# Fitting a nanobody to a bacterial glutaredoxin

A glycine sits just past the end of a helix in this bacterial glutaredoxin, with no side chain to shield its backbone. Its loop, that helix and a nearby strand form the site for our nanobody. All structures and binding effects here are computed estimates that only experiments could confirm.

Target: MNMTLYHLPGCPYCARAIAKIDELELRDQVEFIAVPRPHEERAELAEITGGPVGVPTLVCRACKSEHVISDDDDAIIAHLEEKFKK

Starting nanobody: QVQLVESGGGLVQAGGSLRLSCGASGTISSFYNTGWYRQASGKQRELVASIYNDGITNYADSVKGRFTISRDNAKNTVYLQMNSLKPEDTAVYYCKAILRRGTVSDIYWGQGTQVTVSS

Predicted structure:
Amino acid sequence: MNMTLYHLPGCPYCARAIAKIDELELRDQVEFIAVPRPHEERAELAEITGGPVGVPTLVCRACKSEHVISDDDDAIIAHLEEKFKK
Amino acid sequence: QVQLVESGGGLVQAGGSLRLSCGASGTISSFYNTGWYRQASGKQRELVASIYNDGITNYADSVKGRFTISRDNAKNTVYLQMNSLKPEDTAVYYCKAILRRGTVSDIYWGQGTQVTVSS
């Protein structure tokens, strides 16, 4: 999988990011990981980011580095459009 | 583009010491977090130690008191001093750097250096 989206079901900001993934037909490149609702239980996400555990968080490995966009649906959408627009 | 180069790995007897170095092509004082991860054969990569831009450090429980992470801005290098080494410390050790600008981060990894601790 080239990308991972950490999300919380029912979160409207996460839904915006998912809708963009669907619009760009990227589901087969994205692993979706639902995070626990309590922030203190998000140890995997904290380790990846070095601290921040807000969602949606996108990890994009289709770049030369691992590109991480933490807790910013607008920035995630912009990144997906820049990287994968038709 | 940041490049990270690890050095200092090797074969050492249990109870011995090694110092790993991670040199960076960018300025290490600008990194949000720099750290060391390790991956033993057949295991997932795990955090060993990290140091934040403000100097705060974090250690895995299994290495506390034995390993020390430090940063030398003049040499643009992050170090992992590993003392009292045990066979279970055997792994490939990777340097990781996190550059952060607002909510966007780029994560860079080195190619790894092998550490082998013989009993």
């Amino acid at each position: 999988m080239n990308m991972t989206l950490y999300h919380l079901p029912g979160c409207p900001y996460c839904a915006r990011a998912i809708a963009k993934i669907d619009e760009l037909e990227l589901r087969d490149q994205v692993e979706f990981i639902a995070v626990p609702r309590p922030h203190e239980e998000r140890a995997e996400l904290a380790e990846i980011t070095g601290g921040p555990v807000g969602v949606p968080t996108l990890v994009c490995r289709a770049c030369k580095s691992e590109h991480v966009i933490s807790d910013d649906d607008d920035a995630i959408i912009a990144h997906l459009e820049e990287k994968f627009k038709k | 583009q940041v490049q990270l180069v690890e050095s200092g790995g090797g074969l050492v007897q249990a109870g011995g010491s090694l110092r790993l170095s991670c040199g960076a092509s960018g300025t290490i004082s600008s990194f949000y977090n720099t750290g060391w991860y390790r991956q033993a054969s057949g295991k997932q990569r795990e955090l060993v130690a990290s140091i934040y831009n403000d100097g705060i450090t974090n250690y895995a429980d299994s290495v506390k008191g034995r390993f020390t992470i430090s940063r030398d801005n003049a040499k643009n290098t992050v170090y992992l001093q590993m003392n009292s080494l045990k066979p279970e410390d055997t792994a490939v050790y990777y340097c990781k750097a996190i550059l952060r600008r607002g909510t966007v981060s780029d994560i860079y990894w080195g190619q790894g250096t092998q550490v082998t601790v013989s009993s």

Residues are numbered sequentially along each chain, without an antibody numbering scheme. In the starting model, the nanobody's CDR3 loop pairs backbone to backbone with the target's Glu66, Val68 and Ser70, while CDR1 and CDR2 meet the glycine, Gly50. Each round mutates the parent sequence, meaning the best design so far, and is compared with it.

## 1. What do Arg100Gly and Ser105Gly do together?

In CDR3, Arg100 hydrogen-bonds to the target's Thr49 backbone and rests on Pro52, while Ser105 pairs with the target's Val68 backbone.

Prediction: The double mutant comes out far behind, with no reliable binding pose. Glycines may make the loop too flexible, though neither mutation can be blamed individually.

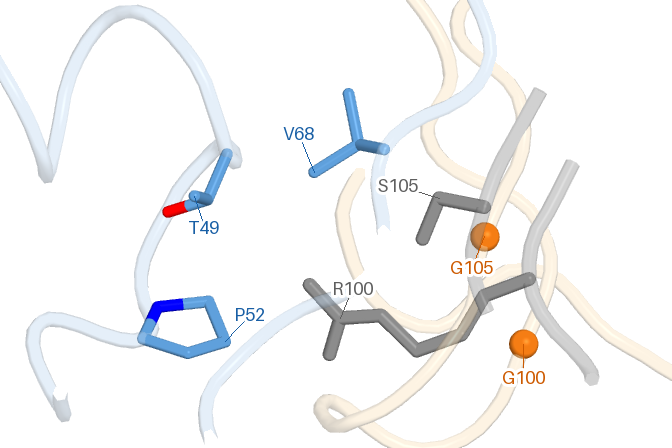
Arg100Gly and Ser105Gly near the target's Thr49, Pro52 and Val68, with old side chains gray, new ones orange and target residues blue. In every panel, a dashed line is a polar contact in that particular model; only those that persist from model to model count as bonds in the text.

## 2. How does Tyr52Gln fare with Ile107Ser?

Tyr52, in CDR2, hydrogen-bonds to the target's Gly50 backbone. Ile107, in CDR3, lies against the target's Ile48 and Val68 and pairs with the Glu66 backbone.

Prediction: This pair falls behind the parent sequence. The model finds no dependable placement, and the cost could come from either smaller side chain.

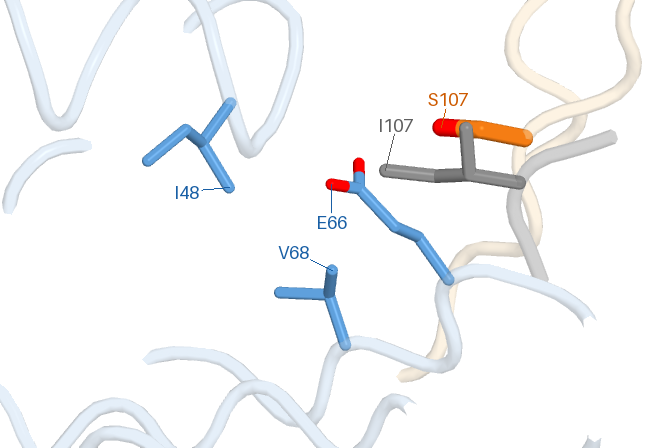
Ile107Ser beside the target's Ile48, Glu66 and Val68.

## 3. What happens with Ile107Asn?

Here only Ile107 changes, trading its hydrophobic contact with the target's Ile48 and Val68 for a polar amide.

Prediction: Asparagine comes out far ahead and joins the parent sequence. It keeps the backbone pairing, hydrogen-bonds to the target's Ile48 backbone, and both bonds to and lies against Glu66. The nanobody's Val104 loses touch with the target's His67. The amide probably satisfies polar groups that isoleucine can only cover.

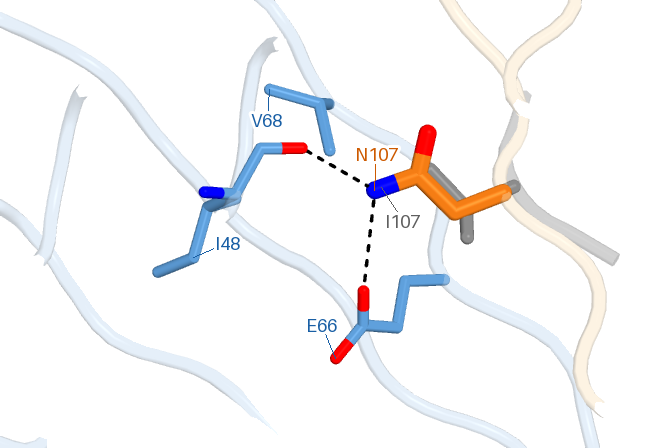
Ile107Asn among the target's Ile48, Glu66 and Val68.

## 4. What is the effect of Asp106Pro?

Asp106 sits within the paired stretch of CDR3 and hydrogen-bonds to the target's His67.

Prediction: The mutant lands far behind, and no convincing complex forms. Proline removes the carboxylate and restricts the backbone, either of which could upset the pairing.

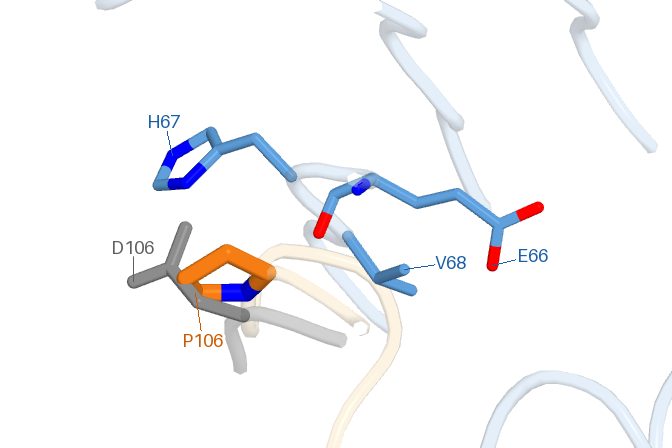
Asp106Pro, overlaid on the earlier design's pose, near the target's Glu66, His67 and Val68.

## 5. What does Arg100Asp change?

This mutation reverses the charge of the residue that reaches the target's Thr49 backbone and Pro52.

Prediction: Aspartate finishes far behind, without a trustworthy pose. It is short and cannot donate a hydrogen bond as arginine does, and its charge may sit poorly on an acidic target.

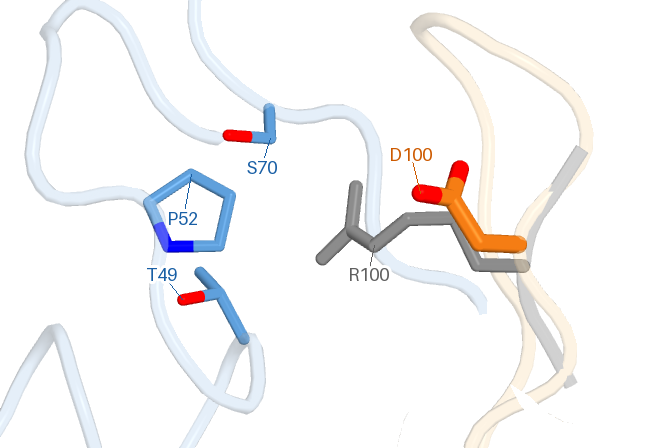
Arg100Asp near the target's Thr49, Pro52 and Ser70.

## 6. Where does Tyr52His leave the design?

In the current parent sequence, Tyr52 both covers the target's Gly50 and bonds to its backbone.

Prediction: The two designs come out about level, so tyrosine stays. Histidine only grazes Gly50, and the nanobody's Val104 leaves the target's Ile69. New contacts may compensate: the nanobody's Tyr32, Asn33 and Ile98 settle against the target's Pro52, Gly50 and Thr49, respectively.

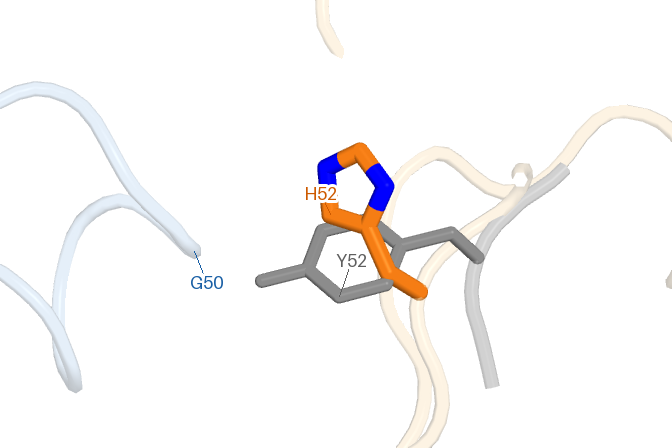
Tyr52His next to the target's Gly50.

## 7. How does Thr103His compare?

Thr103, in CDR3, pairs with the target's Ser70 backbone, and it touches and hydrogen-bonds to Asp72.

Prediction: Neither design pulls ahead, and threonine is retained. Histidine makes the same contacts, suggesting that this position has room for different polar side chains.

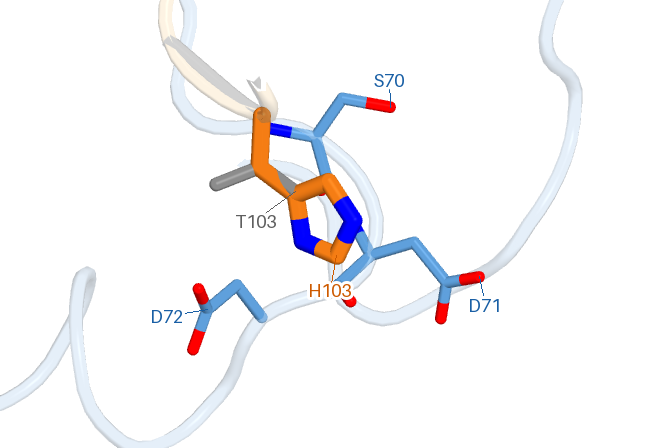
Thr103His alongside the target's Ser70, Asp71 and Asp72.

## 8. What comes of Thr103Arg with Tyr108Trp?

Thr103 meets the target's Ser70 and Asp72. At the other end of the paired stretch, Tyr108 leans on the target's Ser65.

Prediction: Together they come out ahead, and both are carried forward. Arg103 keeps the Ser70 pairing and touches Asp72, though without the hydrogen bond to it. Trp108 spans the target's Lys64 and Ser65. The nanobody's Asp106 also gains contact and a hydrogen bond with Ser65, while Val104 leaves the target's Ile69. A positive charge near aspartates and a broader ring could both help, but their shares are unknown.

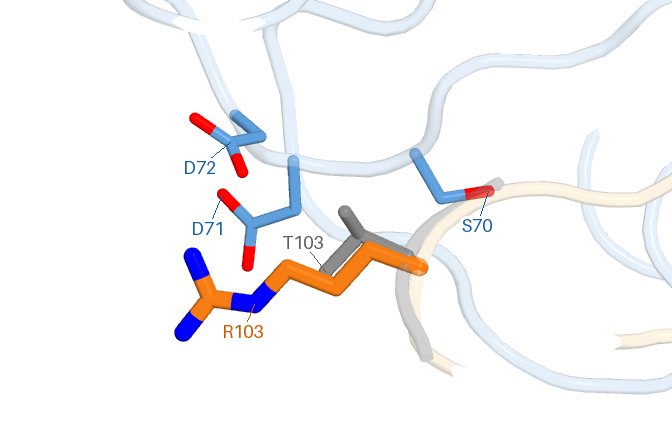
Thr103Arg by the target's Ser70, Asp71 and Asp72.

## 9. What does Ile98Pro do?

Ile98, early in CDR3, only brushes the target from Glu47 through Gly50.

Prediction: Proline puts the design far behind, with no credible pose. Such light contacts hardly explain the loss, so the residue may help shape the loop.

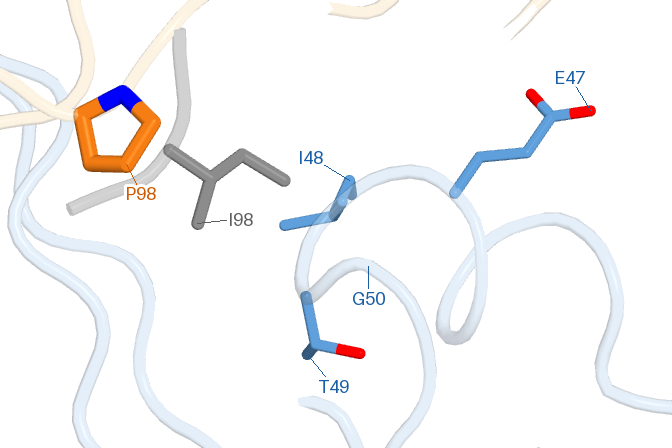
Ile98Pro, superimposed on the earlier design's pose, facing the target's Glu47, Ile48, Thr49 and Gly50.

## 10. How does Tyr52Val play out?

A small, branched side chain replaces the ring that covers and bonds to the target's Gly50.

Prediction: The variant comes out behind. Val52 makes no consistent target contact. The nanobody's Asn33 gains a bond to the Gly50 backbone, but Tyr32 loses its hold on that glycine and Arg100 its bond to the target's Thr49. Since histidine is tolerated, a flat ring here may help organize the neighboring residues.

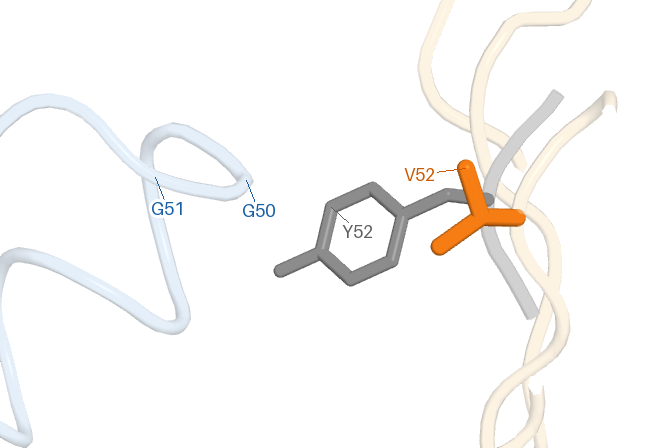
Tyr52Val opposite the target's Gly50 and Gly51.

## 11. What does Asn107Ile do in this background?

Asn107 bonds to the target's Ile48 backbone and to Glu66. This mutation restores the starting residue, now alongside Arg103 and Trp108.

Prediction: The reversal drops far behind. Isoleucine keeps the backbone pairing and again lies on Ile48 and Val68, but the amide's bonds vanish, and the nanobody's Tyr52 no longer rests on the target's Gly50. This supports the inference from round 3 that the spot favors hydrogen bonding over hydrophobic contact.

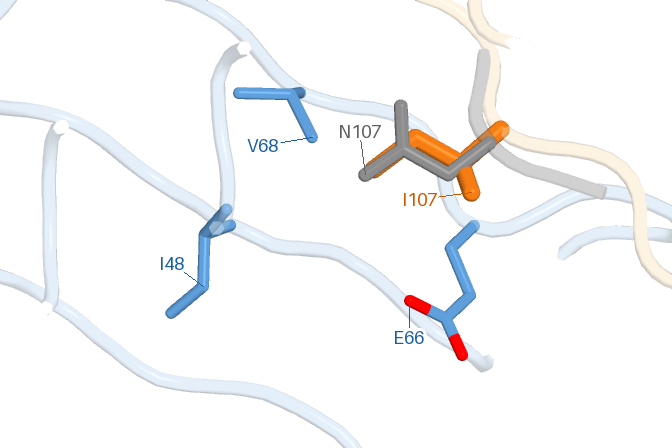
Asn107Ile with the target's Ile48, Glu66 and Val68.

## 12. What follows from Ile98Val?

Valine shortens Ile98, which skims the target from Glu47 to Gly50, by a single carbon.

Prediction: The design comes out far behind. Val98 just grazes the target's Thr49, and the nanobody's Tyr52 loses its bond and packing with Gly50. As with proline, direct contacts explain little; isoleucine may brace the surrounding loops.

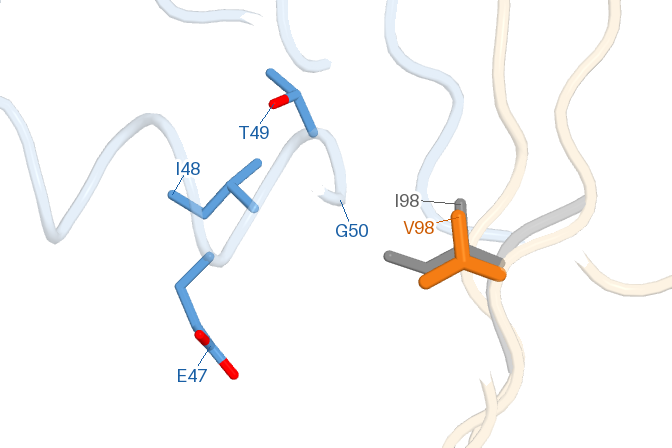
Ile98Val near the target's Glu47, Ile48, Thr49 and Gly50.

## 13. How do Tyr52Val and Arg103Glu combine?

Tyr52 holds the target's Gly50, while Arg103 pairs with the target's Ser70 and touches Asp72.

Prediction: The combination trails far behind, further than Tyr52Val alone. Val52 again lacks a lasting contact. Glu103 keeps the pairing and adds a hydrogen bond with Ser70, but leaves Asp72. Repulsion from the target's aspartates plausibly accounts for the extra loss.

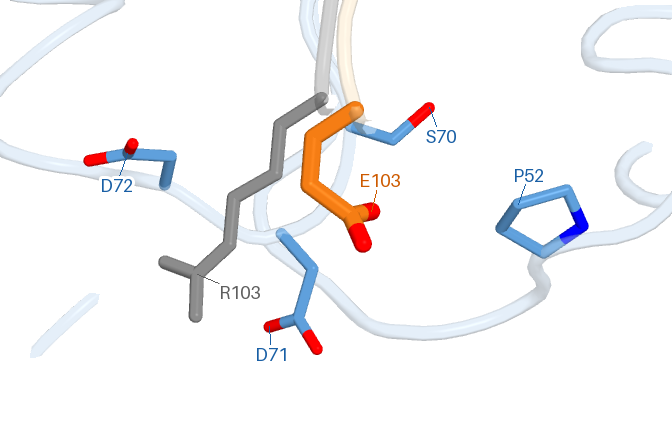
Arg103Glu near the target's Pro52, Ser70, Asp71 and Asp72.

## 14. What about Tyr52Asp with Ser105Arg?

Charges replace both Tyr52, on the target's Gly50, and Ser105, which pairs with the target's Val68 backbone.

Prediction: These mutations come out far behind, leaving the pose uncertain. Losing the ring or crowding a charge against Val68 could be responsible, and this round cannot separate them.

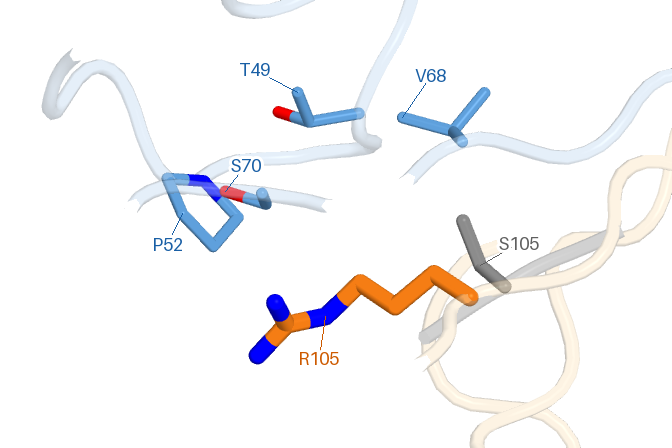
Ser105Arg amid the target's Thr49, Pro52, Val68 and Ser70.

## 15. What difference does Tyr32Phe make?

Tyr32, in CDR1, now lies on the target's Gly50 and hydrogen-bonds to its backbone. Phenylalanine lacks only the hydroxyl.

Prediction: The result is roughly a tie, and the parent sequence stands. Phe32 keeps the packing without the bond, so the ring seems to matter more than its hydroxyl.

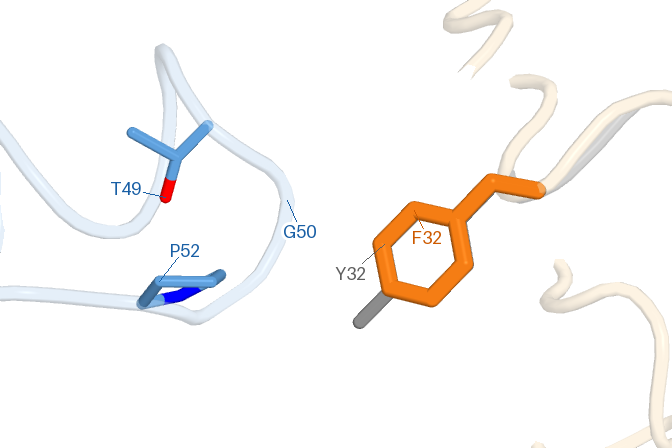
Tyr32Phe beside the target's Thr49, Gly50 and Pro52.

## 16. How does Asp106His fare?

Asp106 now hydrogen-bonds to the target's Ser65 and His67 and sits against Ser65.

Prediction: Histidine ends up far behind, with no well-defined pose. Unlike proline, it leaves the backbone free, which suggests that the compact carboxylate itself matters here.

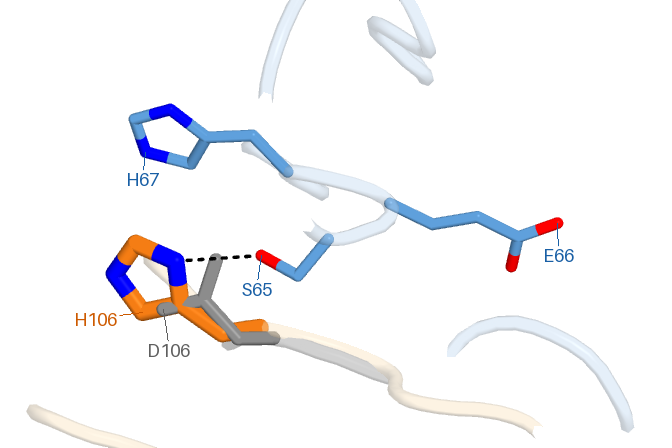
Asp106His near the target's Ser65, Glu66 and His67.

## 17. What is the effect of Arg100Tyr?

An aromatic ring replaces the arginine that bonds to the target's Thr49 backbone and lies on Pro52.

Prediction: Far behind is where this mutant lands. Tyr100 scarcely reaches Pro52, and the nanobody's Tyr52 loses its grip on the target's Gly50. With aspartate also faring poorly, arginine's reach and positive charge appear useful in these backgrounds.

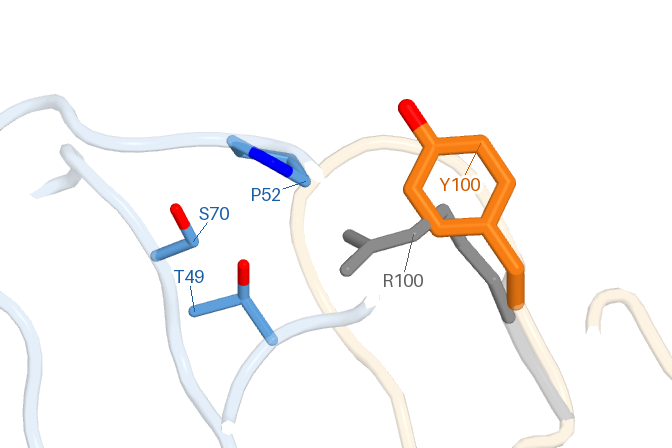
Arg100Tyr by the target's Thr49, Pro52 and Ser70.

## 18. What happens with Ser105Phe?

Ser105 engages the target only through its backbone pairing with Val68.

Prediction: Phenylalanine comes out ahead and enters the parent sequence. The pairing survives, and the ring nestles against the target's Thr49, Pro52, Val68 and Ser70. The nanobody's Arg100 gives up Thr49 and Pro52, and Arg103 stops packing on the target's Asp72. Filling the space between loop and strand apparently outweighs those losses.

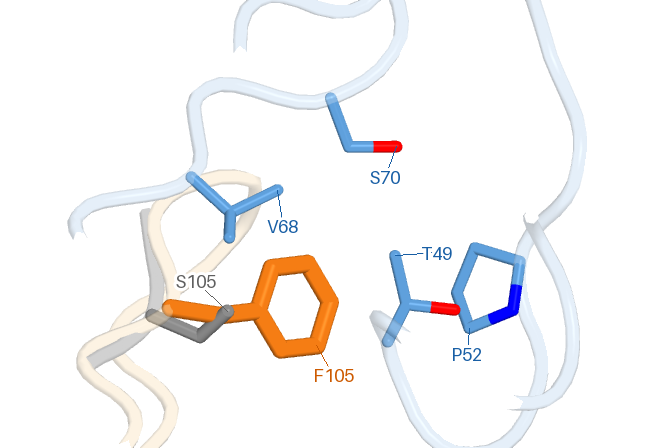
Ser105Phe among the target's Thr49, Pro52, Val68 and Ser70.

## 19. What do Phe105Val and Asp106Leu do together?

Phe105 contacts the target's Thr49, Pro52, Val68 and Ser70, while Asp106 bonds to the target's Ser65 and His67.

Prediction: The pair comes out far behind, and the model cannot place it reliably. Valine offers less surface and leucine no side-chain hydrogen bonds, so either or both may be costly.

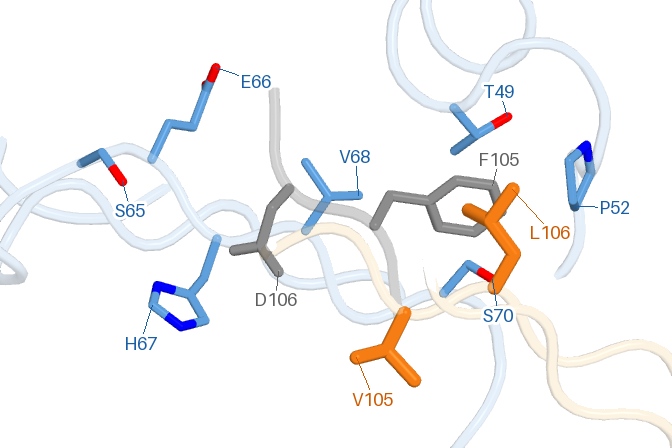
Phe105Val and Asp106Leu near the target's Thr49, Pro52, Ser65, Glu66, His67, Val68 and Ser70.

## What the predictions favor

The best design comes from round 18 and carries Thr103Arg, Ser105Phe, Ile107Asn and Tyr108Trp. It comes out far ahead of the starting nanobody in the prediction, with a confidently modelled interface.

Final nanobody: QVQLVESGGGLVQAGGSLRLSCGASGTISSFYNTGWYRQASGKQRELVASIYNDGITNYADSVKGRFTISRDNAKNTVYLQMNSLKPEDTAVYYCKAILRRGRVFDNWWGQGTQVTVSS

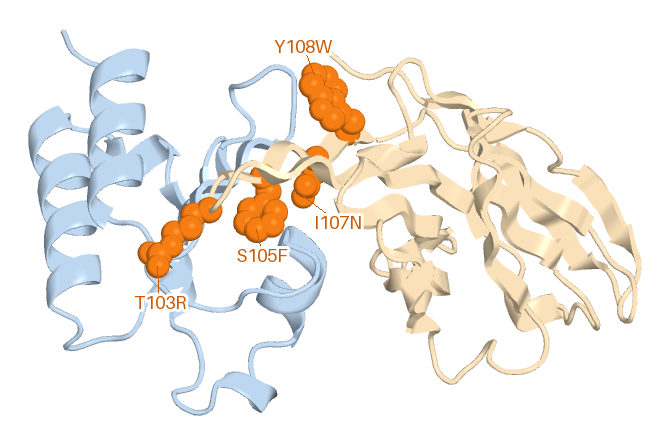
The final complex, with the target pale blue, the nanobody pale orange and side chains that differ from the start shown as orange spheres.

The predictions favor a CDR3 that pairs with the target's strand through nanobody positions 103, 105 and 107. They prefer a phenylalanine ring at 105, between the target's Pro52 and Val68; aspartate at 106, for Ser65 and His67; and asparagine at 107, for Glu66 and the Ile48 backbone. Arg103, which in the final model also bonds to the target's Asp71 backbone, and Trp108, over Lys64 and Ser65, are favored as a pair.

Around the target's Gly50, rings suit nanobody positions 32 and 52, with isoleucine at 98 against Thr49. The nanobody's Lys96 and framework Leu47 meet the target's Glu47, though neither is varied here. Arginine is the safest choice at 100, but it is not retested after Phe105 takes over its contacts.

The modelled results argue against proline at 98 or 106, valine at 52 or 98, histidine at 106, isoleucine at 107, aspartate or tyrosine at 100 and, probably, a negative charge at 103.